# A nanobody against a phage head-tail connector protein

The surface this nanobody covered was the side of a helix, rich in small nonpolar residues, together with the extended N-terminal stretch beside it and a rim of charged side chains. It belongs to a phage gp6-like head-tail connector protein from an unclassified Beijerinckia.

Target sequence: MTITTPIVSVDDMRAWLNLTSHDDDAILASNVAAAIAAIESKIDKKLTEYFDSAEYANSVPADLILAIKMLAAHFYSFREPVISGDRVVTIPWNAIDLIEPYRSVIV

Starting nanobody: EVQLVESGGGLVQAGGSLRLSCVASGITLRDRYMAWYRQPPGNERDWVATIYDLLVFFADSVKGRFTVSRDNAKNTLYLQMNSLEPEDTATYYCWDSDRNIWGQGTLVTVSS

The predicted pose of the binder on its target:
């Protein structure tokens, strides 16, 4: 099974970042995938398996969706060329705080 | 050794279909995010699609015409291309983001 309408789309990220062109669509797709992978590593679960229901897209909690968008936006900002010598601002990892309730208990 | 090998390219008429394969060795495709890119003759590589787990993102130019699937038993990623247009003519590559590894590419030529 392949999900072609992802939880967070490239269109969603373009709107989130207030971008008007499609020049960075590949970068946005990679950033969303990386954000999902990072969150899955932190919570030790696959989102597609963890929220495995007939309504998968509707079953992912809103705070995880927000975390995905925030982290993907952070990756986008970090990977832009630094033209004026500005450091990439370390975004407060509010996304990490949003995902903490979903972490697996290991011990 | 990690290796990606594309196949399935060829000559097809506009409106036709092709299915490309990307066979991986040395890695398991199931847990990776990977992509298809294409390089039209004399141009830079263009992004086509990205897959992570069950999620697929498409470039607007191919959305609705191309699909991606994976056969974990064969460790193979597929790109199904339908309603091909001459603008789809390119060498198609699969790419593994974790190792930053590219295949050798497979040429697709779409005649009008």

All structures and effects here came from comparing computer-predicted interfaces, and none was measured. Residues are numbered sequentially along each chain, without an antibody numbering scheme.

In the starting model, the binder's CDR2 laid Y52 and F57 against the helix, while L54 through V56, along with F58, met the N-terminal stretch. CDR1 contributed D31 and Y33, and framework residue W47 rested on target D25, A26 and A29. Each candidate was made from the best design so far, the incumbent, and compared with it.

## The helix face and its charged edge

The first candidate, F57→V in CDR2, was a far poorer predicted binder. The phenylalanine had filled a nonpolar patch formed by target P6, V10, A29 and V32, where the N-terminal stretch meets the helix. With valine, the model could not place the nanobody reliably. Valine is hydrophobic too, but it was probably too short to span the patch.

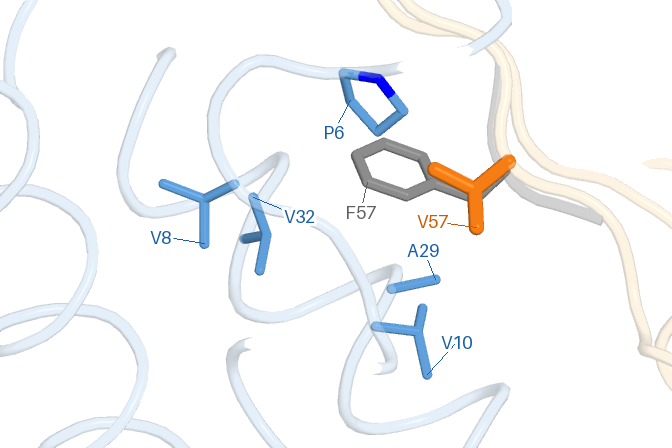
F57→V laid onto the earlier pose, with the old side chain gray, the new one orange and target P6, V8, V10, A29 and V32 blue. In every panel, a dashed line is a polar contact in that particular model; some don't hold up in repeat predictions, and the text doesn't count them.

Y52→F, also in CDR2, was predicted to weaken binding sharply. The tyrosine ring had lain across target A33, I36 and A37, and the residue had hydrogen-bonded to target E40. Phenylalanine lacks only the hydroxyl, yet no dependable binding mode remained. That suggests the bond to the glutamate helped to fix the ring on an otherwise nonpolar surface.

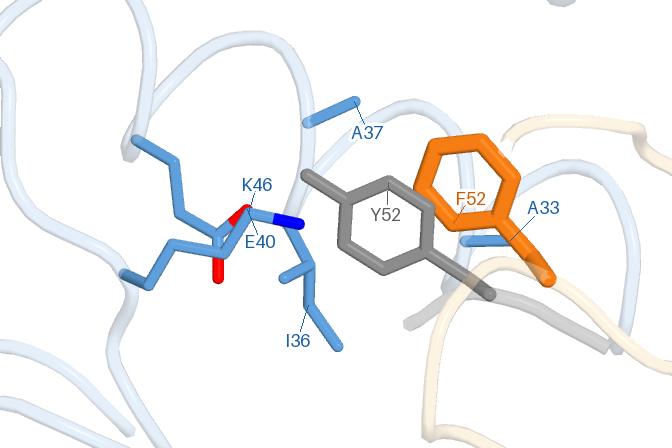
Y52→F beside target A33, I36, A37, E40 and K46.

Next door, D53→K made the nanobody much less likely to bind, by the model. The aspartate had sat close to target E40, a pairing of like charges that a lysine might seem to fix. Instead, the prediction settled on no convincing arrangement. Target K46 also lies along this edge, so a positive charge may have met a repulsion of its own.

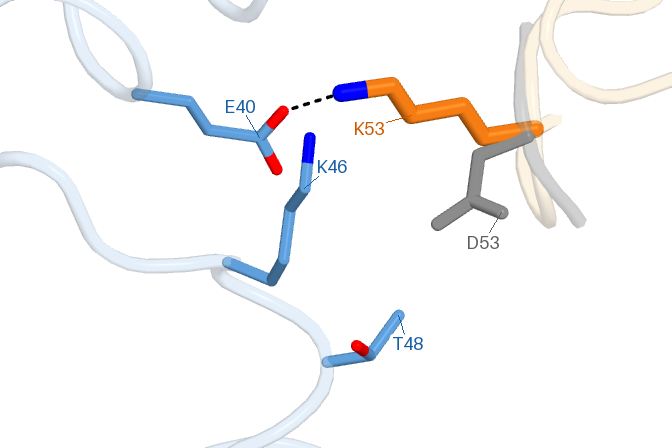
D53→K with target E40, K46 and T48.

The change Y52→I was predicted to be strongly deleterious, and the starting design remained the incumbent. Isoleucine offers neither a flat ring to cover target A33, I36 and A37 nor a side-chain donor for target E40, and the nanobody's placement became uncertain. Hydrophobic character alone was apparently not enough here.

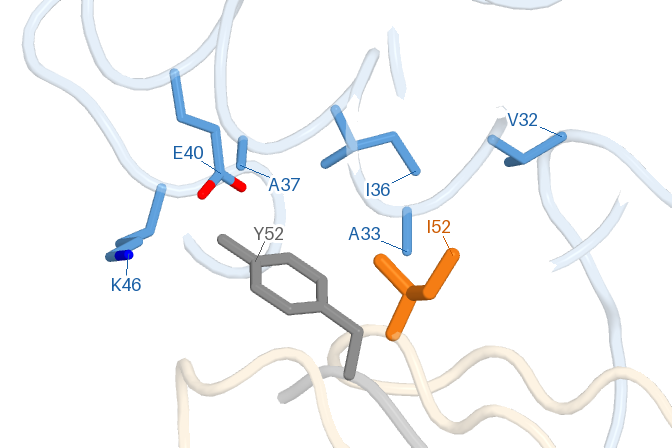
Y52→I among target V32, A33, I36, A37, E40 and K46.

## CDR1 and CDR2 along the helix

In CDR1, Y33→S was predicted to strengthen binding greatly, and this candidate became the incumbent. The binder's tyrosine had pressed against target A33, whereas serine only grazed it. Elsewhere, binder L54 lost its contact with target M1.

Reduced contact does not by itself explain such a gain. One possibility is that the bulky ring had kept the neighboring CDR2 from settling comfortably onto the helix. A side chain can touch the target and still be in the way.

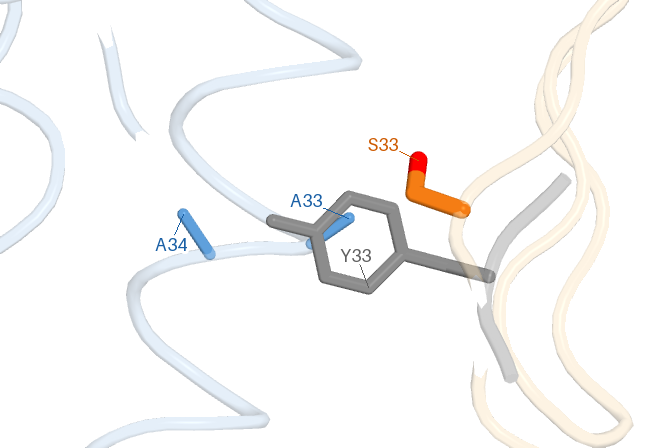
The binder's Y33→S opposite target A33 and A34.

With S33 carried forward, Y52→A was predicted to destabilize the complex severely. In the new incumbent, the tyrosine lay against target A33, I36, A37 and E40 and still hydrogen-bonded to the glutamate. Cutting it back to a methyl group left no trustworthy docking. A smaller side chain had suited binder position 33, but here it probably removed an anchor.

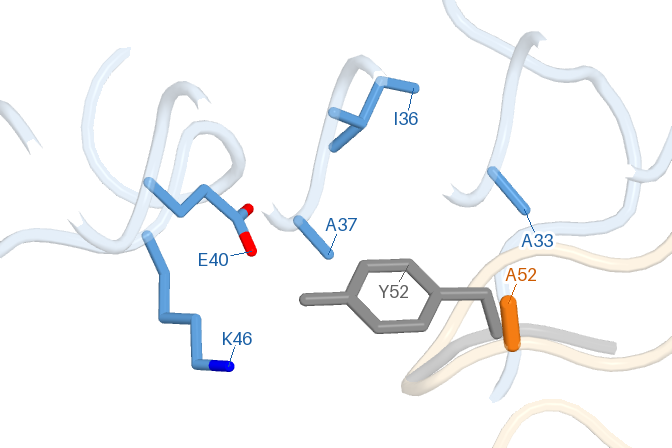
Y52→A facing target A33, I36, A37, E40 and K46.

The CDR1 change D31→W gave a poorer predicted binder. The aspartate had formed a salt bridge with target K46. Tryptophan leaned against that lysine instead, and binder Y52 picked up a hydrogen bond to it. An aromatic ring can pack along a lysine's carbon chain, but the new contacts seemed not to repay the loss of the charge pair.

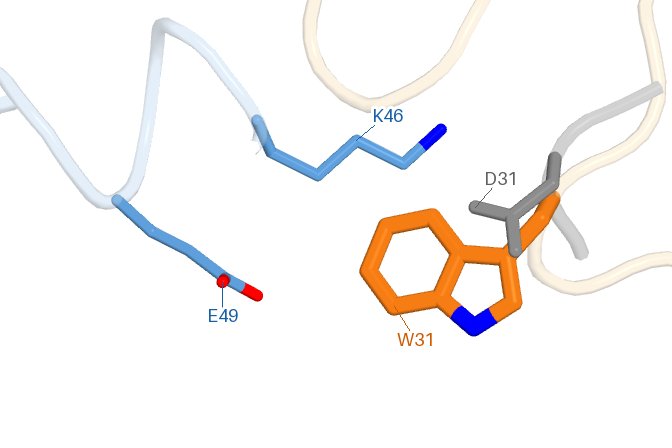
D31→W near target K46 and E49.

## From the N-terminal stretch to the charged edge

At the far end of CDR2, F58→W was predicted to weaken binding. Phenylalanine had rested on target T4, while tryptophan kept no consistent contact with the target. The larger ring may have been unable to sit in the same orientation, so that extra bulk ended up covering less.

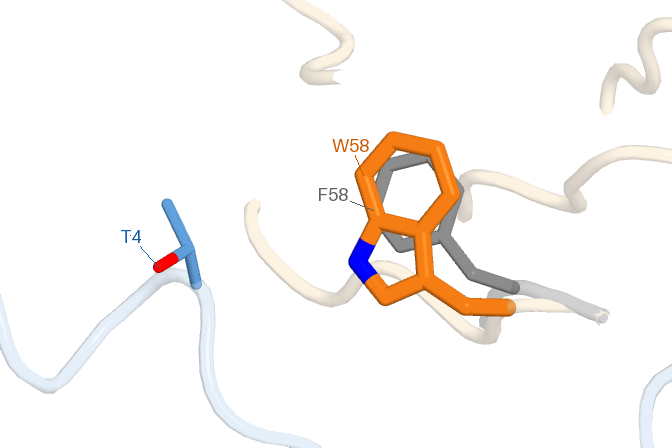
F58→W next to target T4.

The candidate carrying D53→Q was far less likely to bind, by the model. Glutamine replaced the like-charge pairing with a hydrogen bond to target E40 and also lay against target K46. These contacts looked favorable and did not account for the result. Since both a neutral and a positive replacement had fared badly, the aspartate's charge or short length may have mattered, perhaps for the shape of the loop.

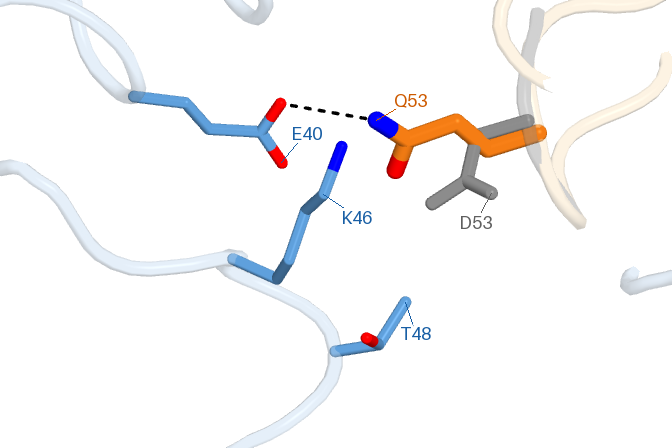
D53→Q alongside target E40, K46 and T48.

L54→P, one step along CDR2, was predicted to be deleterious. Like leucine, proline touched target I3 and shared a main-chain hydrogen bond with it. It also reached target T48, and binder D53 no longer sat close to target E40. Nothing in those contacts clearly explained the decline, though proline restricts the backbone and could have strained the turn.

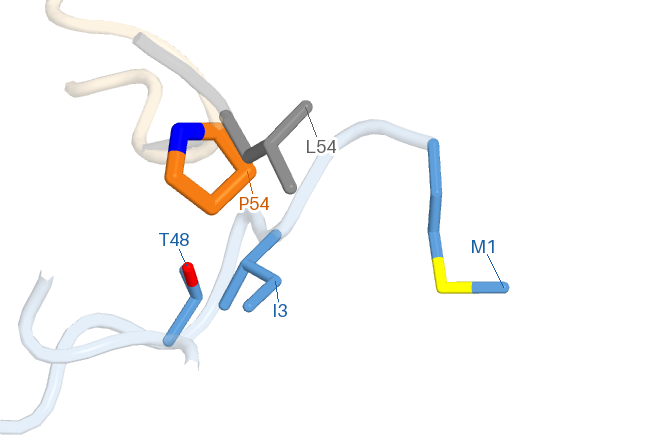
L54→P with target M1, I3 and T48.

Adding a single carbon to CDR2 through V56→I was predicted to destabilize the complex markedly. Isoleucine retained valine's contact with target T2 and its main-chain hydrogen bond to target I3, and it extended to target T4. Binder L54 also regained target M1, and framework K63 formed a salt bridge with target D11. The contacts left this loss unexplained, a reminder that touching more of the target need not mean fitting it better.

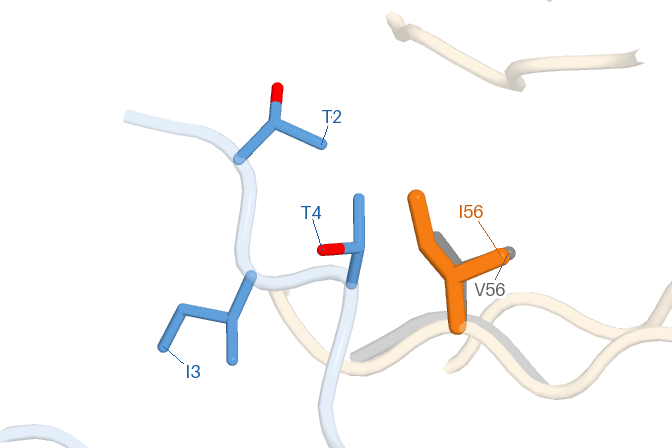
V56→I along target T2, I3 and T4.

With D53→R, the nanobody was a much poorer predicted binder, so the design carrying only Y33→S stayed the incumbent. Arginine turned the like-charge pairing with target E40 into a salt bridge, but it also brought its positive charge up against target K46. The salt bridge from binder D31 to that lysine disappeared, as did binder L54's main-chain bond and binder L55's packing with target I3. One attractive pair seemed to have come at the cost of the surrounding network.

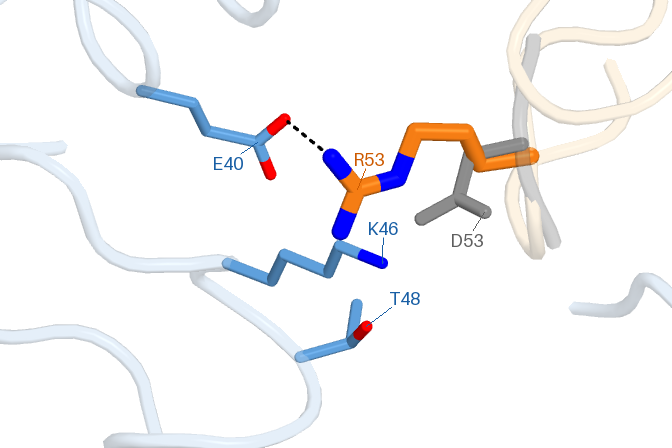
D53→R amid target E40, K46 and T48.

## The nonpolar patch and its surroundings

The CDR2 change F57→W was predicted to stabilize the complex, and it joined Y33→S in a new incumbent. Tryptophan kept phenylalanine's contacts with target P6, V10, A29 and V32, spread onto target S9, A33 and I36, and hydrogen-bonded to the backbone of target V8. Elsewhere, binder L55 reached target T48, and binder K63 paired with target D11.

The indole plausibly suited this patch in two ways. Its broad face could bridge the N-terminal stretch and the helix, and its NH supplied a donor that phenylalanine lacks.

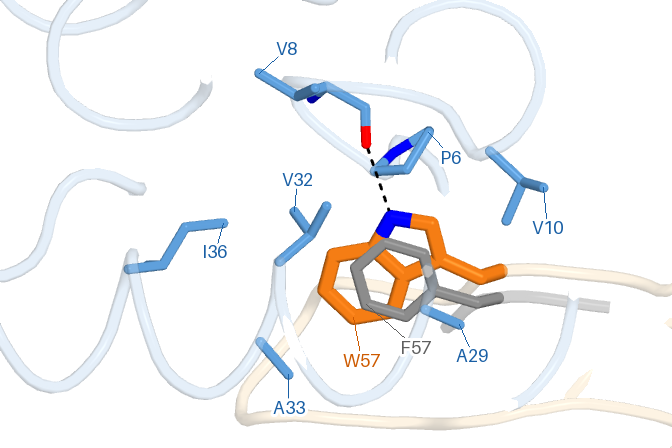
F57→W among target P6, V8, V10, A29, V32, A33 and I36.

On that background, Y52→D was predicted to be highly deleterious. The tyrosine's packing along the helix and its hydrogen bond to target E40 gave way to a complex the model could not define with confidence. Aspartate would bring a negative charge toward the glutamate while leaving target A33, I36 and A37 poorly covered, a likely mismatch on both counts.

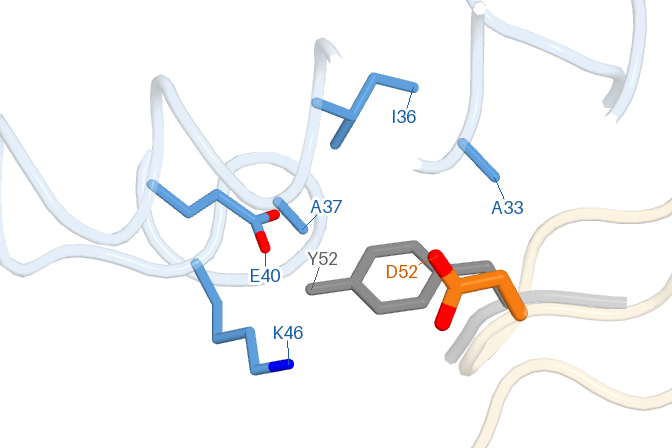
Y52→D with target A33, I36, A37, E40 and K46.

At the same position, Y52→W was predicted to weaken binding drastically. No reliable bound arrangement emerged, even though tryptophan, like tyrosine, has both a ring and a donor. Its shape is wider and its donor points elsewhere, so it probably could not lie on the helix and reach target E40 at once.

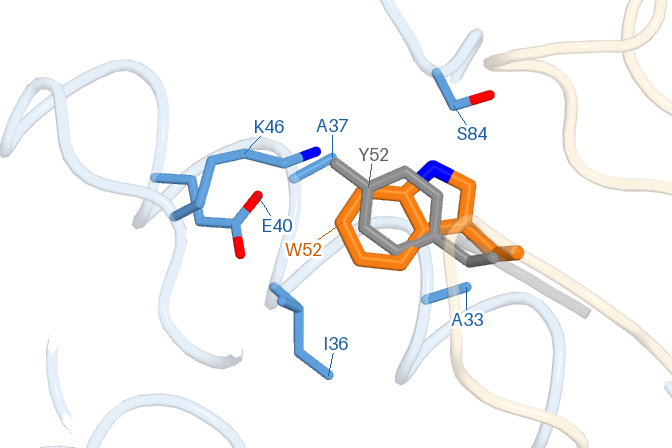
Y52→W shown with target A33, I36, A37, E40, K46 and S84.

W57→K left the nanobody much less likely to bind, by the model. Tryptophan had covered the patch around target P6, V10, A29 and V32, and with lysine the nanobody had no well-defined position. A flexible, charged side chain is costly to bury among nonpolar residues. Together with the valine result, this pointed to a need for a broad aromatic surface.

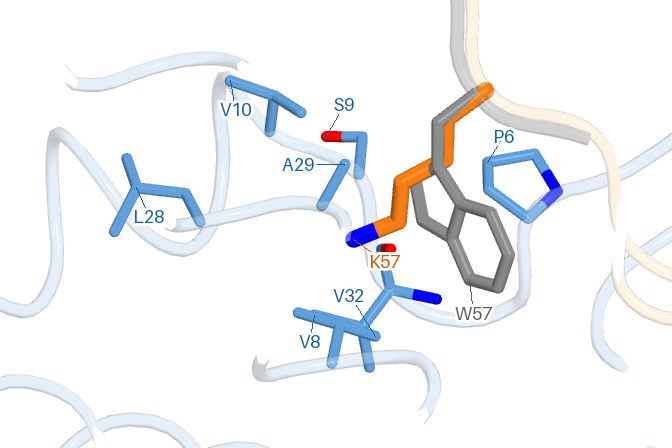
W57→K laid onto the earlier pose, with target P6, V8, S9, V10, L28, A29 and V32.

At the start of CDR2, I51→M was predicted to be roughly neutral, and the incumbent was kept. Isoleucine had made no lasting contact with the target, and methionine merely brushed target T2. Exchanging one hydrophobic residue for another, largely outside the interface, presumably altered little.

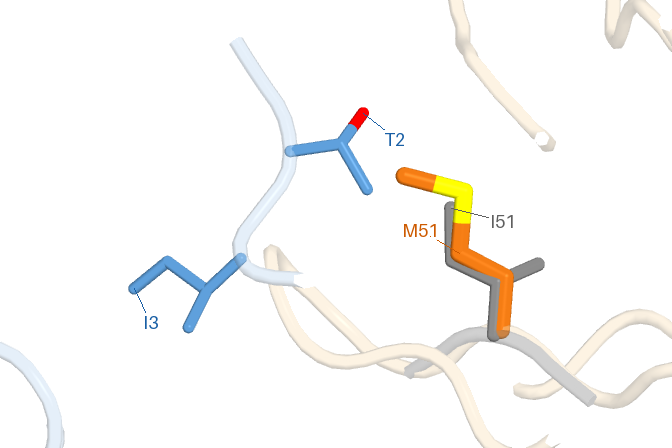
I51→M near target T2 and I3.

## The interface as a whole

The best design combined Y33→S and F57→W. It was a far better predicted binder than the starting nanobody, although confidence in its modelled interface was only moderate.

Final sequence: EVQLVESGGGLVQAGGSLRLSCVASGITLRDRSMAWYRQPPGNERDWVATIYDLLVWFADSVKGRFTVSRDNAKNTLYLQMNSLEPEDTATYYCWDSDRNIWGQGTLVTVSS

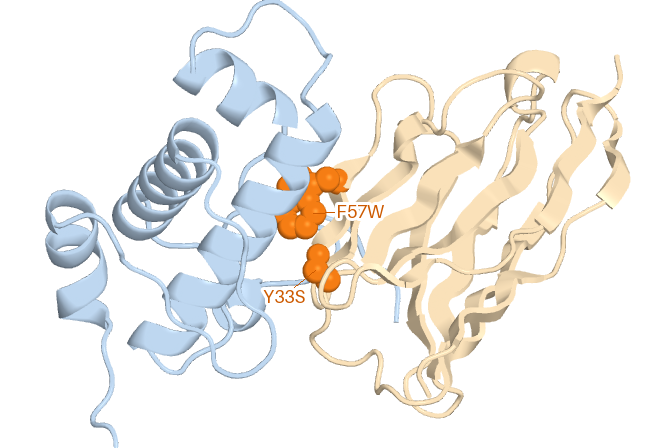
The whole final complex, with the target pale blue, the binder pale orange and the side chains from Y33→S and F57→W as orange spheres.

For this target, the predictions favored two aromatic anchors in the binder's CDR2. Position 57 did best with tryptophan, which covered the nonpolar patch and bonded to the backbone of target V8. Position 52 called for tyrosine, with its ring on the helix and its hydroxyl at target E40, and every replacement tried there fared far worse. At binder position 33, a small serine was strongly preferred to tyrosine.

Around those anchors, the predictions favored keeping binder D31 paired with target K46 and retaining binder D53 despite its closeness to target E40. Binder L54, V56 and F58 were also better left alone, although V56 and F58 were no longer among the final model's steady contacts. Binder W47 and L55 supplied further packing, while binder D60 and K63 made polar links to target H22 and D11, respectively, but those positions were never varied.

The changes to avoid, by these predictions, were a small or charged residue at either anchor, a longer neutral or positive residue at binder position 53, proline at 54, and added bulk at 31, 56 or 58.